Review of minibinder variants against a Chromatiaceae DUF7281 protein

The target was a DUF7281 domain-containing protein from Chromatiaceae.

Target sequence: MTTLSKQTARALLRVVQSSDEGFTASKTLRQFSADYGIGRNKGVRLLFDAEDKAHVRELLCAEGIDPATAPAAWDPLTRAQALELGPNEKFAFRPVKRDRVAIKALAQRPLRMAGERLRLPPACHLDIDGPMGARLLEHETALLVENWECFNRIDAIDLDLSPAGDDPIVIWRGDGSDTRAGQALALLHALDIPVWAFVDYDPAGLLIAERLPRLAGIITPEPLRLEEDLGRGLTDRYQAQLPMAAAVLDGSHQEPVCRLWAIVRRHGRALPQERYVRLPTT

Starting binder sequence: SEELSPEEEKLDEEAMKIVRRLVRKIVEGGDLKEAAREVKEEVRGYSNDELNLMLDVAGEELEEEQNPRYRRGYLILIILIEEVLEENSQ

In silico complex, binder last:
Amino acid sequence: MTTLSKQTARALLRVVQSSDEGFTASKTLRQFSADYGIGRNKGVRLLFDAEDKAHVRELLCAEGIDPATAPAAWDPLTRAQALELGPNEKFAFRPVKRDRVAIKALAQRPLRMAGERLRLPPACHLDIDGPMGARLLEHETALLVENWECFNRIDAIDLDLSPAGDDPIVIWRGDGSDTRAGQALALLHALDIPVWAFVDYDPAGLLIAERLPRLAGIITPEPLRLEEDLGRGLTDRYQAQLPMAAAVLDGSHQEPVCRLWAIVRRHGRALPQERYVRLPTT
Amino acid sequence: SEELSPEEEKLDEEAMKIVRRLVRKIVEGGDLKEAAREVKEEVRGYSNDELNLMLDVAGEELEEEQNPRYRRGYLILIILIEEVLEENSQ
């Protein structure tokens, strides 16, 4: 959903390395544009102007990808190697980031690590080894964020984050296209501290929250605002997610999940969390 | 909403048909090296816009494919398309 999969990163490298502004709106690029609000949809074409390309470069850098990287450099095999293999279930695209977890602190708060207090510039994060984070991080609560844009721009979220504590360690969940999501979850288990979730308000996001260790709560707007915003949510996304989630969520024993599920189910709609990222004044 | 327009649905369907056909030629052709050569020549017949779309579709299909022979086929097709795009940029 929100992470830069290897497939998406490859397409974005093509976008930033081209002098053209117009690109065929593949499913990959359409999904990226819809999720991040970057690029302008013109039917079967997407337009990425210079500012859009600058934002794409920032996303690639945040993923640890040099925007000048040739897309083919990511292929795990050369043509010759691929032609000489017998069936090999273990080869795949090389993961962009292995065993890595993206972390940060909230604005004006120190990242507390190994007895040090680090201040990160706005919209910056550390990309660390998960087991190292488990040994070195000294925060007393965690805020797990599903969507990359929300993580990257956590200081621009138009919601009250104070339920997660004064100084949570902010952790990006990653997505299911590589090992990053497993690393974020493993880190949370090892830290063994209360966890607050900031996820999509939909069946899939609630499943993420349901599976977190020591879930203390879910970041939401005020109840009336949440219900109003869900009224403008996505029916098709909710319906697509419902079969995989309903039995688990209906059986949840976690009060924050049960409370939010009742609201989401009543509306029958999916509300992406990135709707709460405050846009720059233009 | 994220509903596809009729034009977007047709674009996706046509690209997927082409990609699947080319992968079948790679996988189901008796000689893998010969099939790859033949498919590369066919790939040269597409515009760069079409090739970039085919790349994205092939990557999407590879992520969901579980059969090792077909996963190899998608990877080979991706490599062939990248080679042609590189050749076209020179």
């Amino acid at each position: 959903m929100t992470t830069l999969s290897k497939q998406t990163a490859r397409a974005l490298l093509r976008v930033v390395q081209s002098s053209d502004e117009g690109f065929t709106a593949s499913k990959t690029l359409r999904q990226f544009s819809a999720d991040y609000g970057i690029g302008r949809n013109k039917g079967v074409r997407l337009l990425f102007d210079a500012e859009d390309k600058a934002h794409v470069r920032e996303l690639l850098c945040a993923e640890g990808i040099d925007p000048a990287t040739a897309p083919a450099a990511w292929d795990p095999l050369t043509r010759a190697q691929a032609l000489e293999l017998g069936p090999n279930e273990k080869f795949a695209f090389r993961p962009v980031k292995r065993d890595r977890v993206a972390i940060k602190a909230l604005a004006q708060r120190p990242l507390r690590m190994a007895g040090e207090r680090l201040r990160l510039p706005p919209a910056c994060h550390l990309d660390i080894d998960g087991p190292m984070g488990a040994r070195l991080l000294e925060h007393e609560t965690a805020l797990l964020v599903e969507n990359w844009e929300c993580f990257n721009r956590i200081d621009a979220i138009d919601l009250d984050l104070s339920p997660a504590g004064d100084d949570p360690i902010v952790i990006w969940r990653g997505d299911g296209s590589d090992t990053r999501a497993g690393q974020a979850l493993a880190l949370l288990h090892a830290l063994d501290i209360p966890v607050w979730a900031f996820v999509d308000y939909d069946p899939a996001g609630l499943l993420i929250a349901e599976r977190l260790p020591r879930l203390a709560g879910i970041i939401t707007p005020e109840p009336l605002r949440l219900e109003e915003d869900l009224g403008r949510g996505l029916t098709d996304r909710y319906q697509a997610q419902l079969p995989m989630a309903a039995a688990v969520l209906d059986g949840s024993h976690q009060e924050p999940v049960c409370r939010l599920w009742a609201i989401v189910r009543r509306h029958g709609r999916a509300l992406p969390q990135e709707r709460y990222v405050r846009l720059p004044t233009t | 909403s994220e509903e596809l327009s009729p034009e977007e649905e047709k674009l996706d369907e046509e690209a997927m048909k082409i990609v699947r056909r080319l992968v079948r030629k790679i996988v189901e052709g008796g000689d893998l090296k010969e099939a790859a050569r033949e498919v590369k020549e066919e790939v040269r017949g597409y515009s760069n816009d079409e090739l970039n779309l085919m790349l994205d579709v092939a990557g999407e299909e590879l992520e969901e494919e579980q059969n090792p022979r077909y996963r190899r086929g998608y990877l080979i097709l991706i490599i062939l398309i990248e080679e042609v795009l590189e050749e076209n940029s020179q």

Every structure and binding outcome described here came from computation rather than experiment.

The first variant, p.Glu82Asp, shortened a side chain in binder helix 4 that formed a salt bridge with target Arg10, rested on Ala72 and lay near the like-charged Asp75. The prediction was a setback. No reliable binding arrangement emerged, so the cause was unclear, and the starting sequence remained the working design.

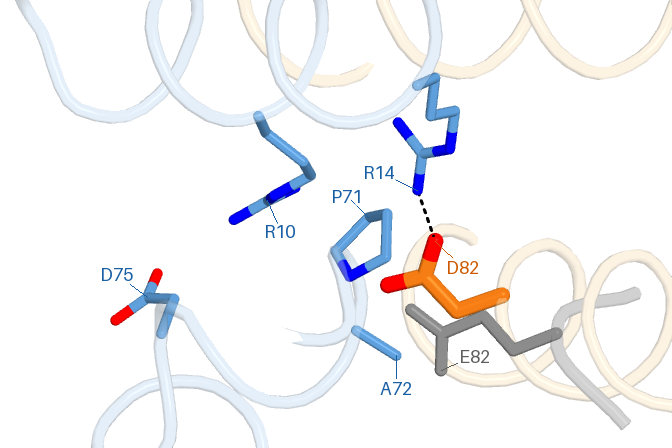
The p.Glu82Asp site, with the old side chain gray, the new one orange, and target Arg10, Arg14, Ala72 and Asp75 blue. Each close-up shows one of several predicted models, with close polar atoms joined by dashes; a bond that most other predictions lack is treated as absent in the text.

In p.Asp56Asn/p.Leu75Arg, the original helix 3 aspartate had paired with target Arg14, hydrogen-bonded to Gln7 and Ser26, and touched Thr28, while the helix 4 leucine had lain against target Phe93. This variant was modelled as a compromised binder, and its placement was uncertain. Neutralizing the acid or putting charge into a hydrophobic contact could each have been responsible.

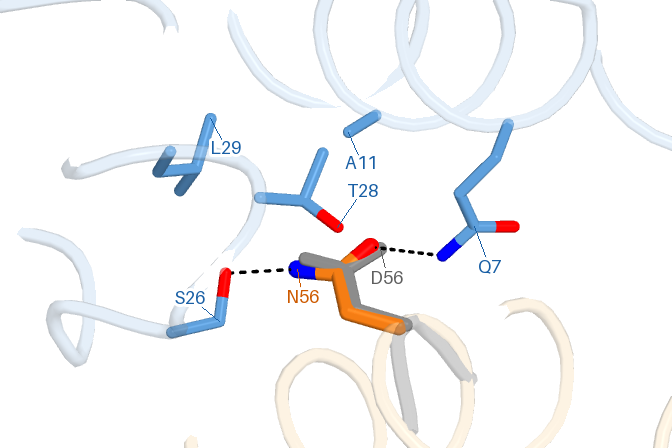
The p.Asp56Asn site near target Gln7, Ser26 and Thr28, with the old binder overlaid on the new pose.

The pair p.Asp12Tyr/p.Ile79Gln replaced a helix 1 acid that bridged to target Arg30 and a helix 4 isoleucine that leaned on target Arg79. The predicted interaction lost strength against the working design. Without a dependable structure, the removal of a charge could not be separated from the removal of a nonpolar surface.

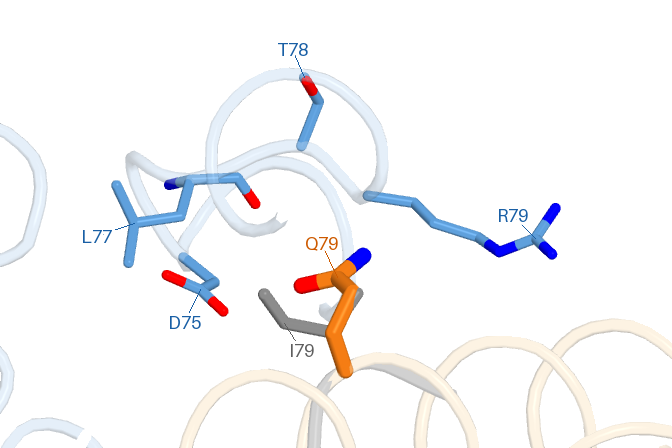
The p.Ile79Gln site near target Leu77, Thr78 and Arg79, with the old binder overlaid on the new pose.

Mutation p.Leu75Trp enlarged the binder leucine that touched target Phe93. For this binder, it was predicted to hinder binding. The complex could not be modelled with confidence, although the indole may have been too bulky for a space that suited leucine.

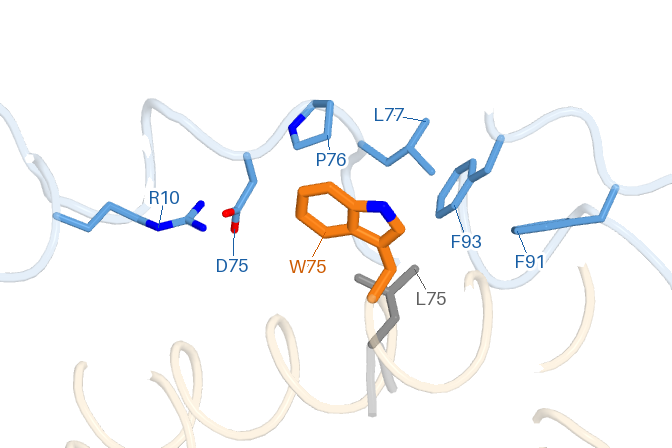
The p.Leu75Trp site with target Leu77, Phe91 and Phe93.

Variant p.Asp12Glu/p.Leu55Ala lengthened the acid paired with target Arg30 and trimmed a helix 3 leucine that only grazed target Gln7. Under these mutations, predicted binding was far better, and both entered the working design. The binder shifted, leaving Glu12 in light contact with target Ala25, Ser26 and Lys27. Binder Ala55 now met target Arg14, which binder Asn52 no longer touched. Binder Glu8 gained a salt bridge to target Arg30, and binder Asp49 gained hydrogen bonds to target Thr24. The smaller alanine may have let the helix seat more favorably, but neither mutation was tested alone.

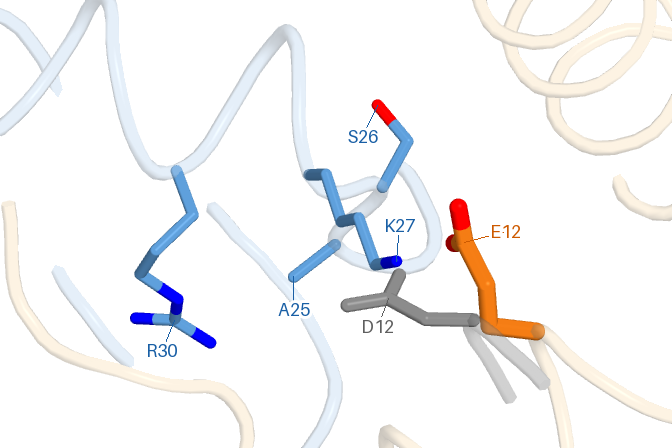
The p.Asp12Glu site with target Ala25, Ser26, Lys27 and Arg30.

Mutation p.Asp56Gly removed the side chain of the residue that engaged target Gln7, Arg14 and Ser26. The computed result was a large setback, with no trustworthy placement of the binder. Loss of the carboxylate's polar contacts was a likely cause, perhaps compounded by glycine's tendency to loosen a helix.

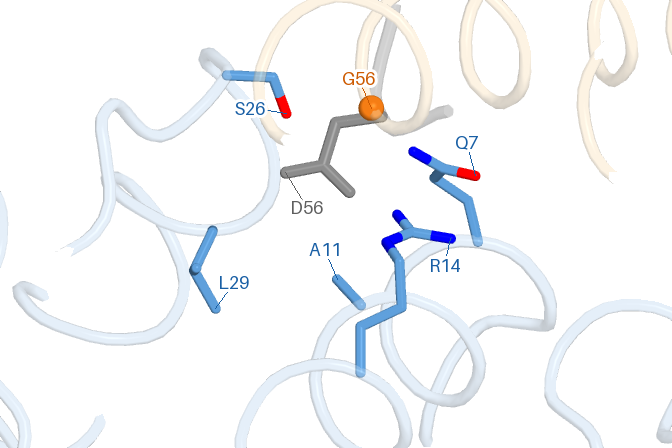
The p.Asp56Gly site with target Gln7, Arg14 and Ser26.

At the end of helix 4, p.Ser89Arg replaced a serine that had no consistent contact with the target. The variant behaved in prediction as an improved binder and became the working design. Arg89 brushed target Gln17, and binder Ile76 picked up contact with target Leu85. Arginine's reach may have helped, though so light a contact explained the gain only partly.

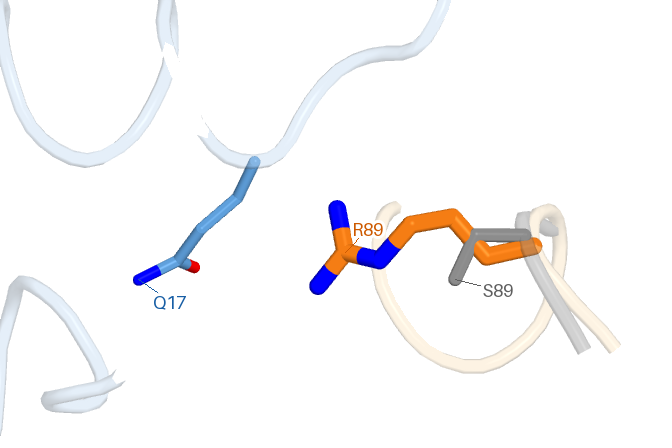
The p.Ser89Arg site with target Gln17.

Mutation p.Glu60Asp shortened a helix 3 acid that hydrogen-bonded to the backbone of target Lys27 and Thr28 and to the Thr28 side chain. The modelled interaction lost a great deal of strength. Asp60 bonded to target Gln7 and Thr28, but the backbone bonds disappeared, the binder moved, and its Leu4 left target Lys27. Glutamate's length was probably needed to reach the backbone at the start of that target helix.

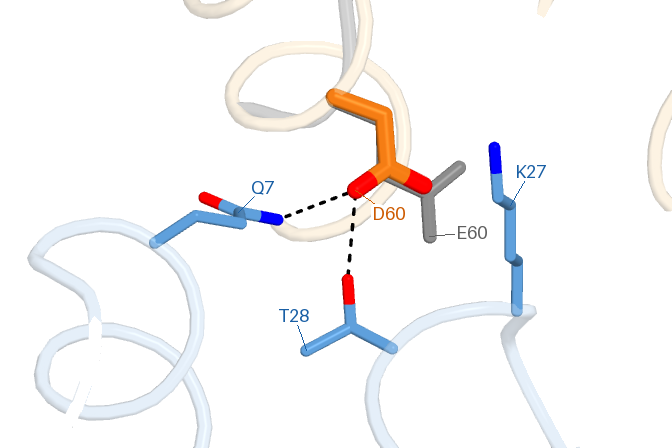
The p.Glu60Asp site near target Gln7, Lys27 and Thr28, with the old binder overlaid on the new pose.

Variant p.Glu82Asn altered a glutamate that by now formed a salt bridge with target Arg14 and rested on Pro71. The change was expected to hinder binding. In a shifted complex, Asn82 still touched target Pro71 but offered Arg14 a neutral hydrogen bond, which suggested that the charge mattered.

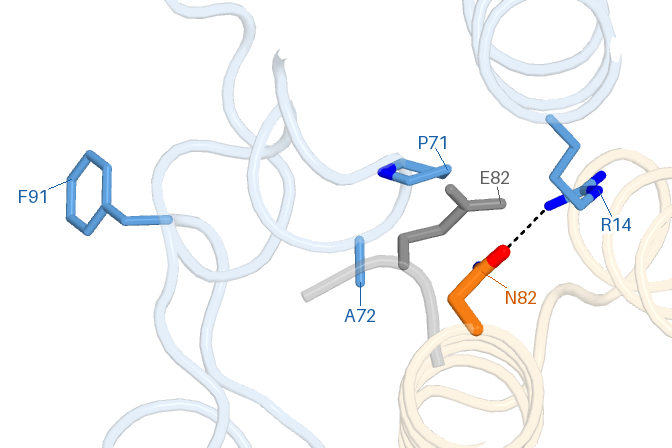
The p.Glu82Asn site with target Arg14, Pro71 and Ala72.

In helix 3, p.Asn52Arg replaced an asparagine lying against target Phe23. Predicted binding was essentially unaffected, and the mutation was not kept. Arg52 retained that contact, touched target Arg14 and formed a salt bridge with Asp20. The binder also shifted, gaining contacts elsewhere while its Glu2 and Leu4 lost theirs, so the changes may have cancelled out.

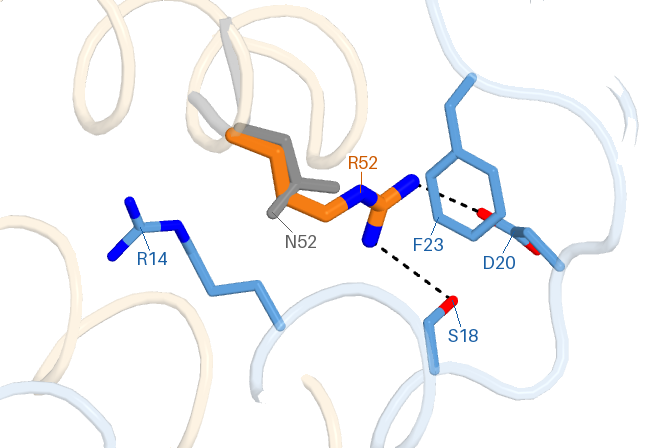
The p.Asn52Arg site near target Arg14, Asp20 and Phe23, with the old binder overlaid on the new pose.

Mutation p.Glu63Lys reversed the charge of a helix 3 residue that sat against target Gln7. The prediction amounted to a large setback, and no reliable complex was obtained. Repulsion from this lysine- and arginine-rich target face was plausible, but the original contact alone did not explain the drop.

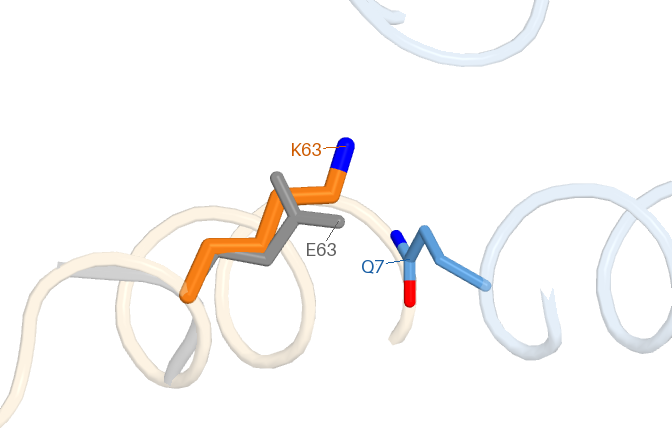
The p.Glu63Lys site near target Gln7, with the old binder overlaid on the new pose.

Mutation p.Glu82Asp was then tried in the current working design, where the glutamate contacted target Arg14 and Pro71. This variant was modelled as an improved binder and was carried forward. Asp82 preserved both the salt bridge and the proline contact. Binder Arg72 gained a hydrogen bond to the backbone of target Leu85, while binder Ile76 lost touch with that leucine and binder Lys40 approached the like-charged target Arg79. The same mutation had hurt when this position faced target Arg10, so the preferred length apparently depended on how the binder was seated.

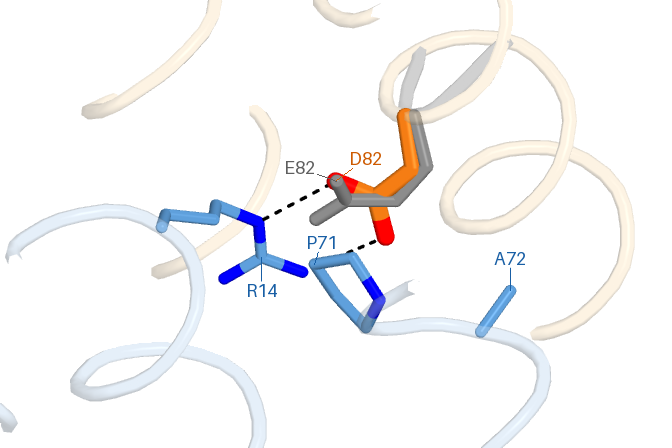
The p.Glu82Asp site near target Arg14, Pro71 and Ala72, with the old binder overlaid on the new pose.

Variant p.Asp56Ala replaced the aspartate bonded to target Gln7, Arg14 and Ser26. The computed interaction was weaker than that of the working design. Ala56 only skimmed target Arg14, Ser26 and Thr28, and as the binder moved, its Arg72 and Leu75 lost contact with target Phe91. Because alanine suits helices, this pointed to the missing carboxylate as the likely problem.

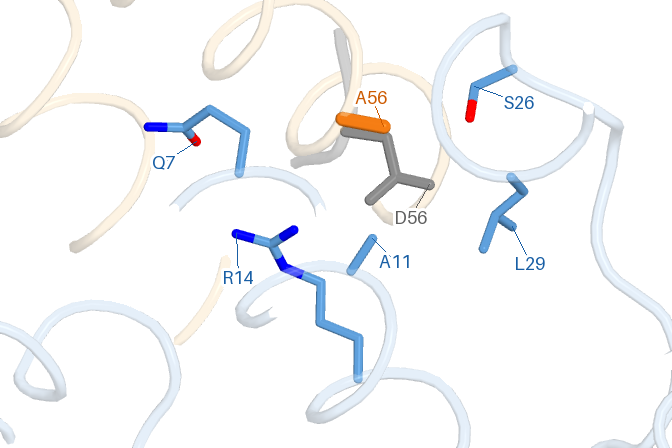
The p.Asp56Ala site with target Gln7, Arg14 and Ser26.

Mutation p.Glu60Gln kept the length but removed the charge of the side chain holding target Lys27 and Thr28. It was predicted to hinder binding. Gln60 still bonded to target Thr28 but lost Lys27, and in the shifted complex binder Arg72, Ile76 and Ile79 each lost some packing. Together with the aspartate variant, this implied a need for both reach and charge.

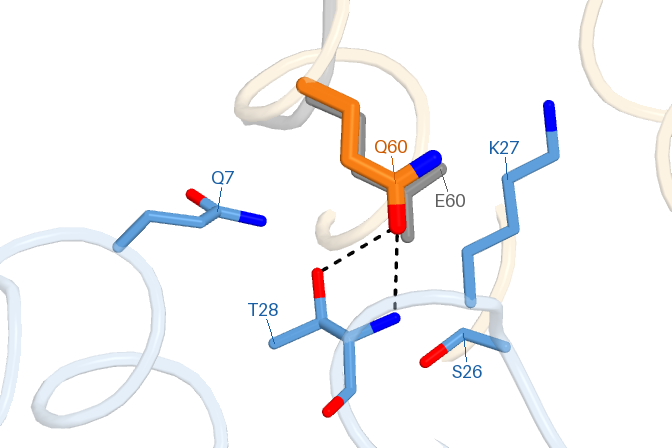
The p.Glu60Gln site with target Gln7, Lys27 and Thr28.

In p.Leu32Lys/p.Asp49Gly, the helix 2 leucine had touched target Leu83, and the helix 3 aspartate had hydrogen-bonded to target Thr24 and paired with Arg45. Under these mutations, predicted binding was worse. Neither new residue held a stable contact with the target, and either loss could have accounted for the decline.

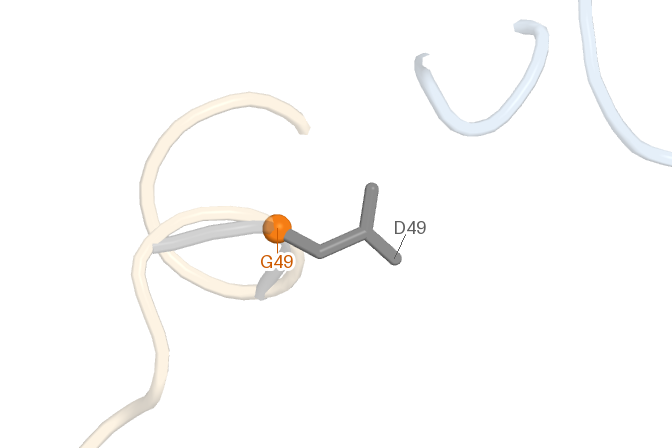
The p.Asp49Gly site, with the old binder overlaid on the new pose and no target residue near enough to draw.

The best design overall carried p.Asp12Glu/p.Leu55Ala/p.Glu82Asp/p.Ser89Arg. Its interface was modelled with confidence, and its predicted binding was far better than that of the starting design.

Final binder sequence: SEELSPEEEKLEEEAMKIVRRLVRKIVEGGDLKEAAREVKEEVRGYSNDELNLMADVAGEELEEEQNPRYRRGYLILIILIDEVLEENRQ

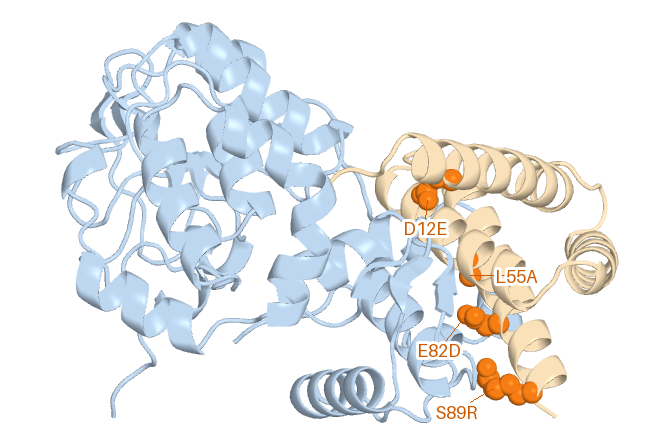
The final complex, with the target pale blue, the binder pale orange, and side chains that differ from the start as orange spheres.

The predictions favored an acidic face on binder helix 3. The clearest cases were Asp56, against target Arg14 and Ser26, and Glu60, reaching the backbone of target Lys27 and Thr28. Binder position 82 also did best with an acid, preferably aspartate once it faced target Arg14, and arginine outperformed serine at binder position 89, near target Gln17. Support for binder Glu12, Leu32, Asp49 and a small residue at 55 came only from paired mutations. Along binder helix 4, the best model kept nonpolar Leu75, Ile76 and Ile79 against target Phe91, Ala82, Leu83 and Arg79. The predictions disfavored neutral replacements at binder positions 56, 60 and 82, a shorter acid at 60, lysine at 63 and, at least in the starting design, tryptophan at 75.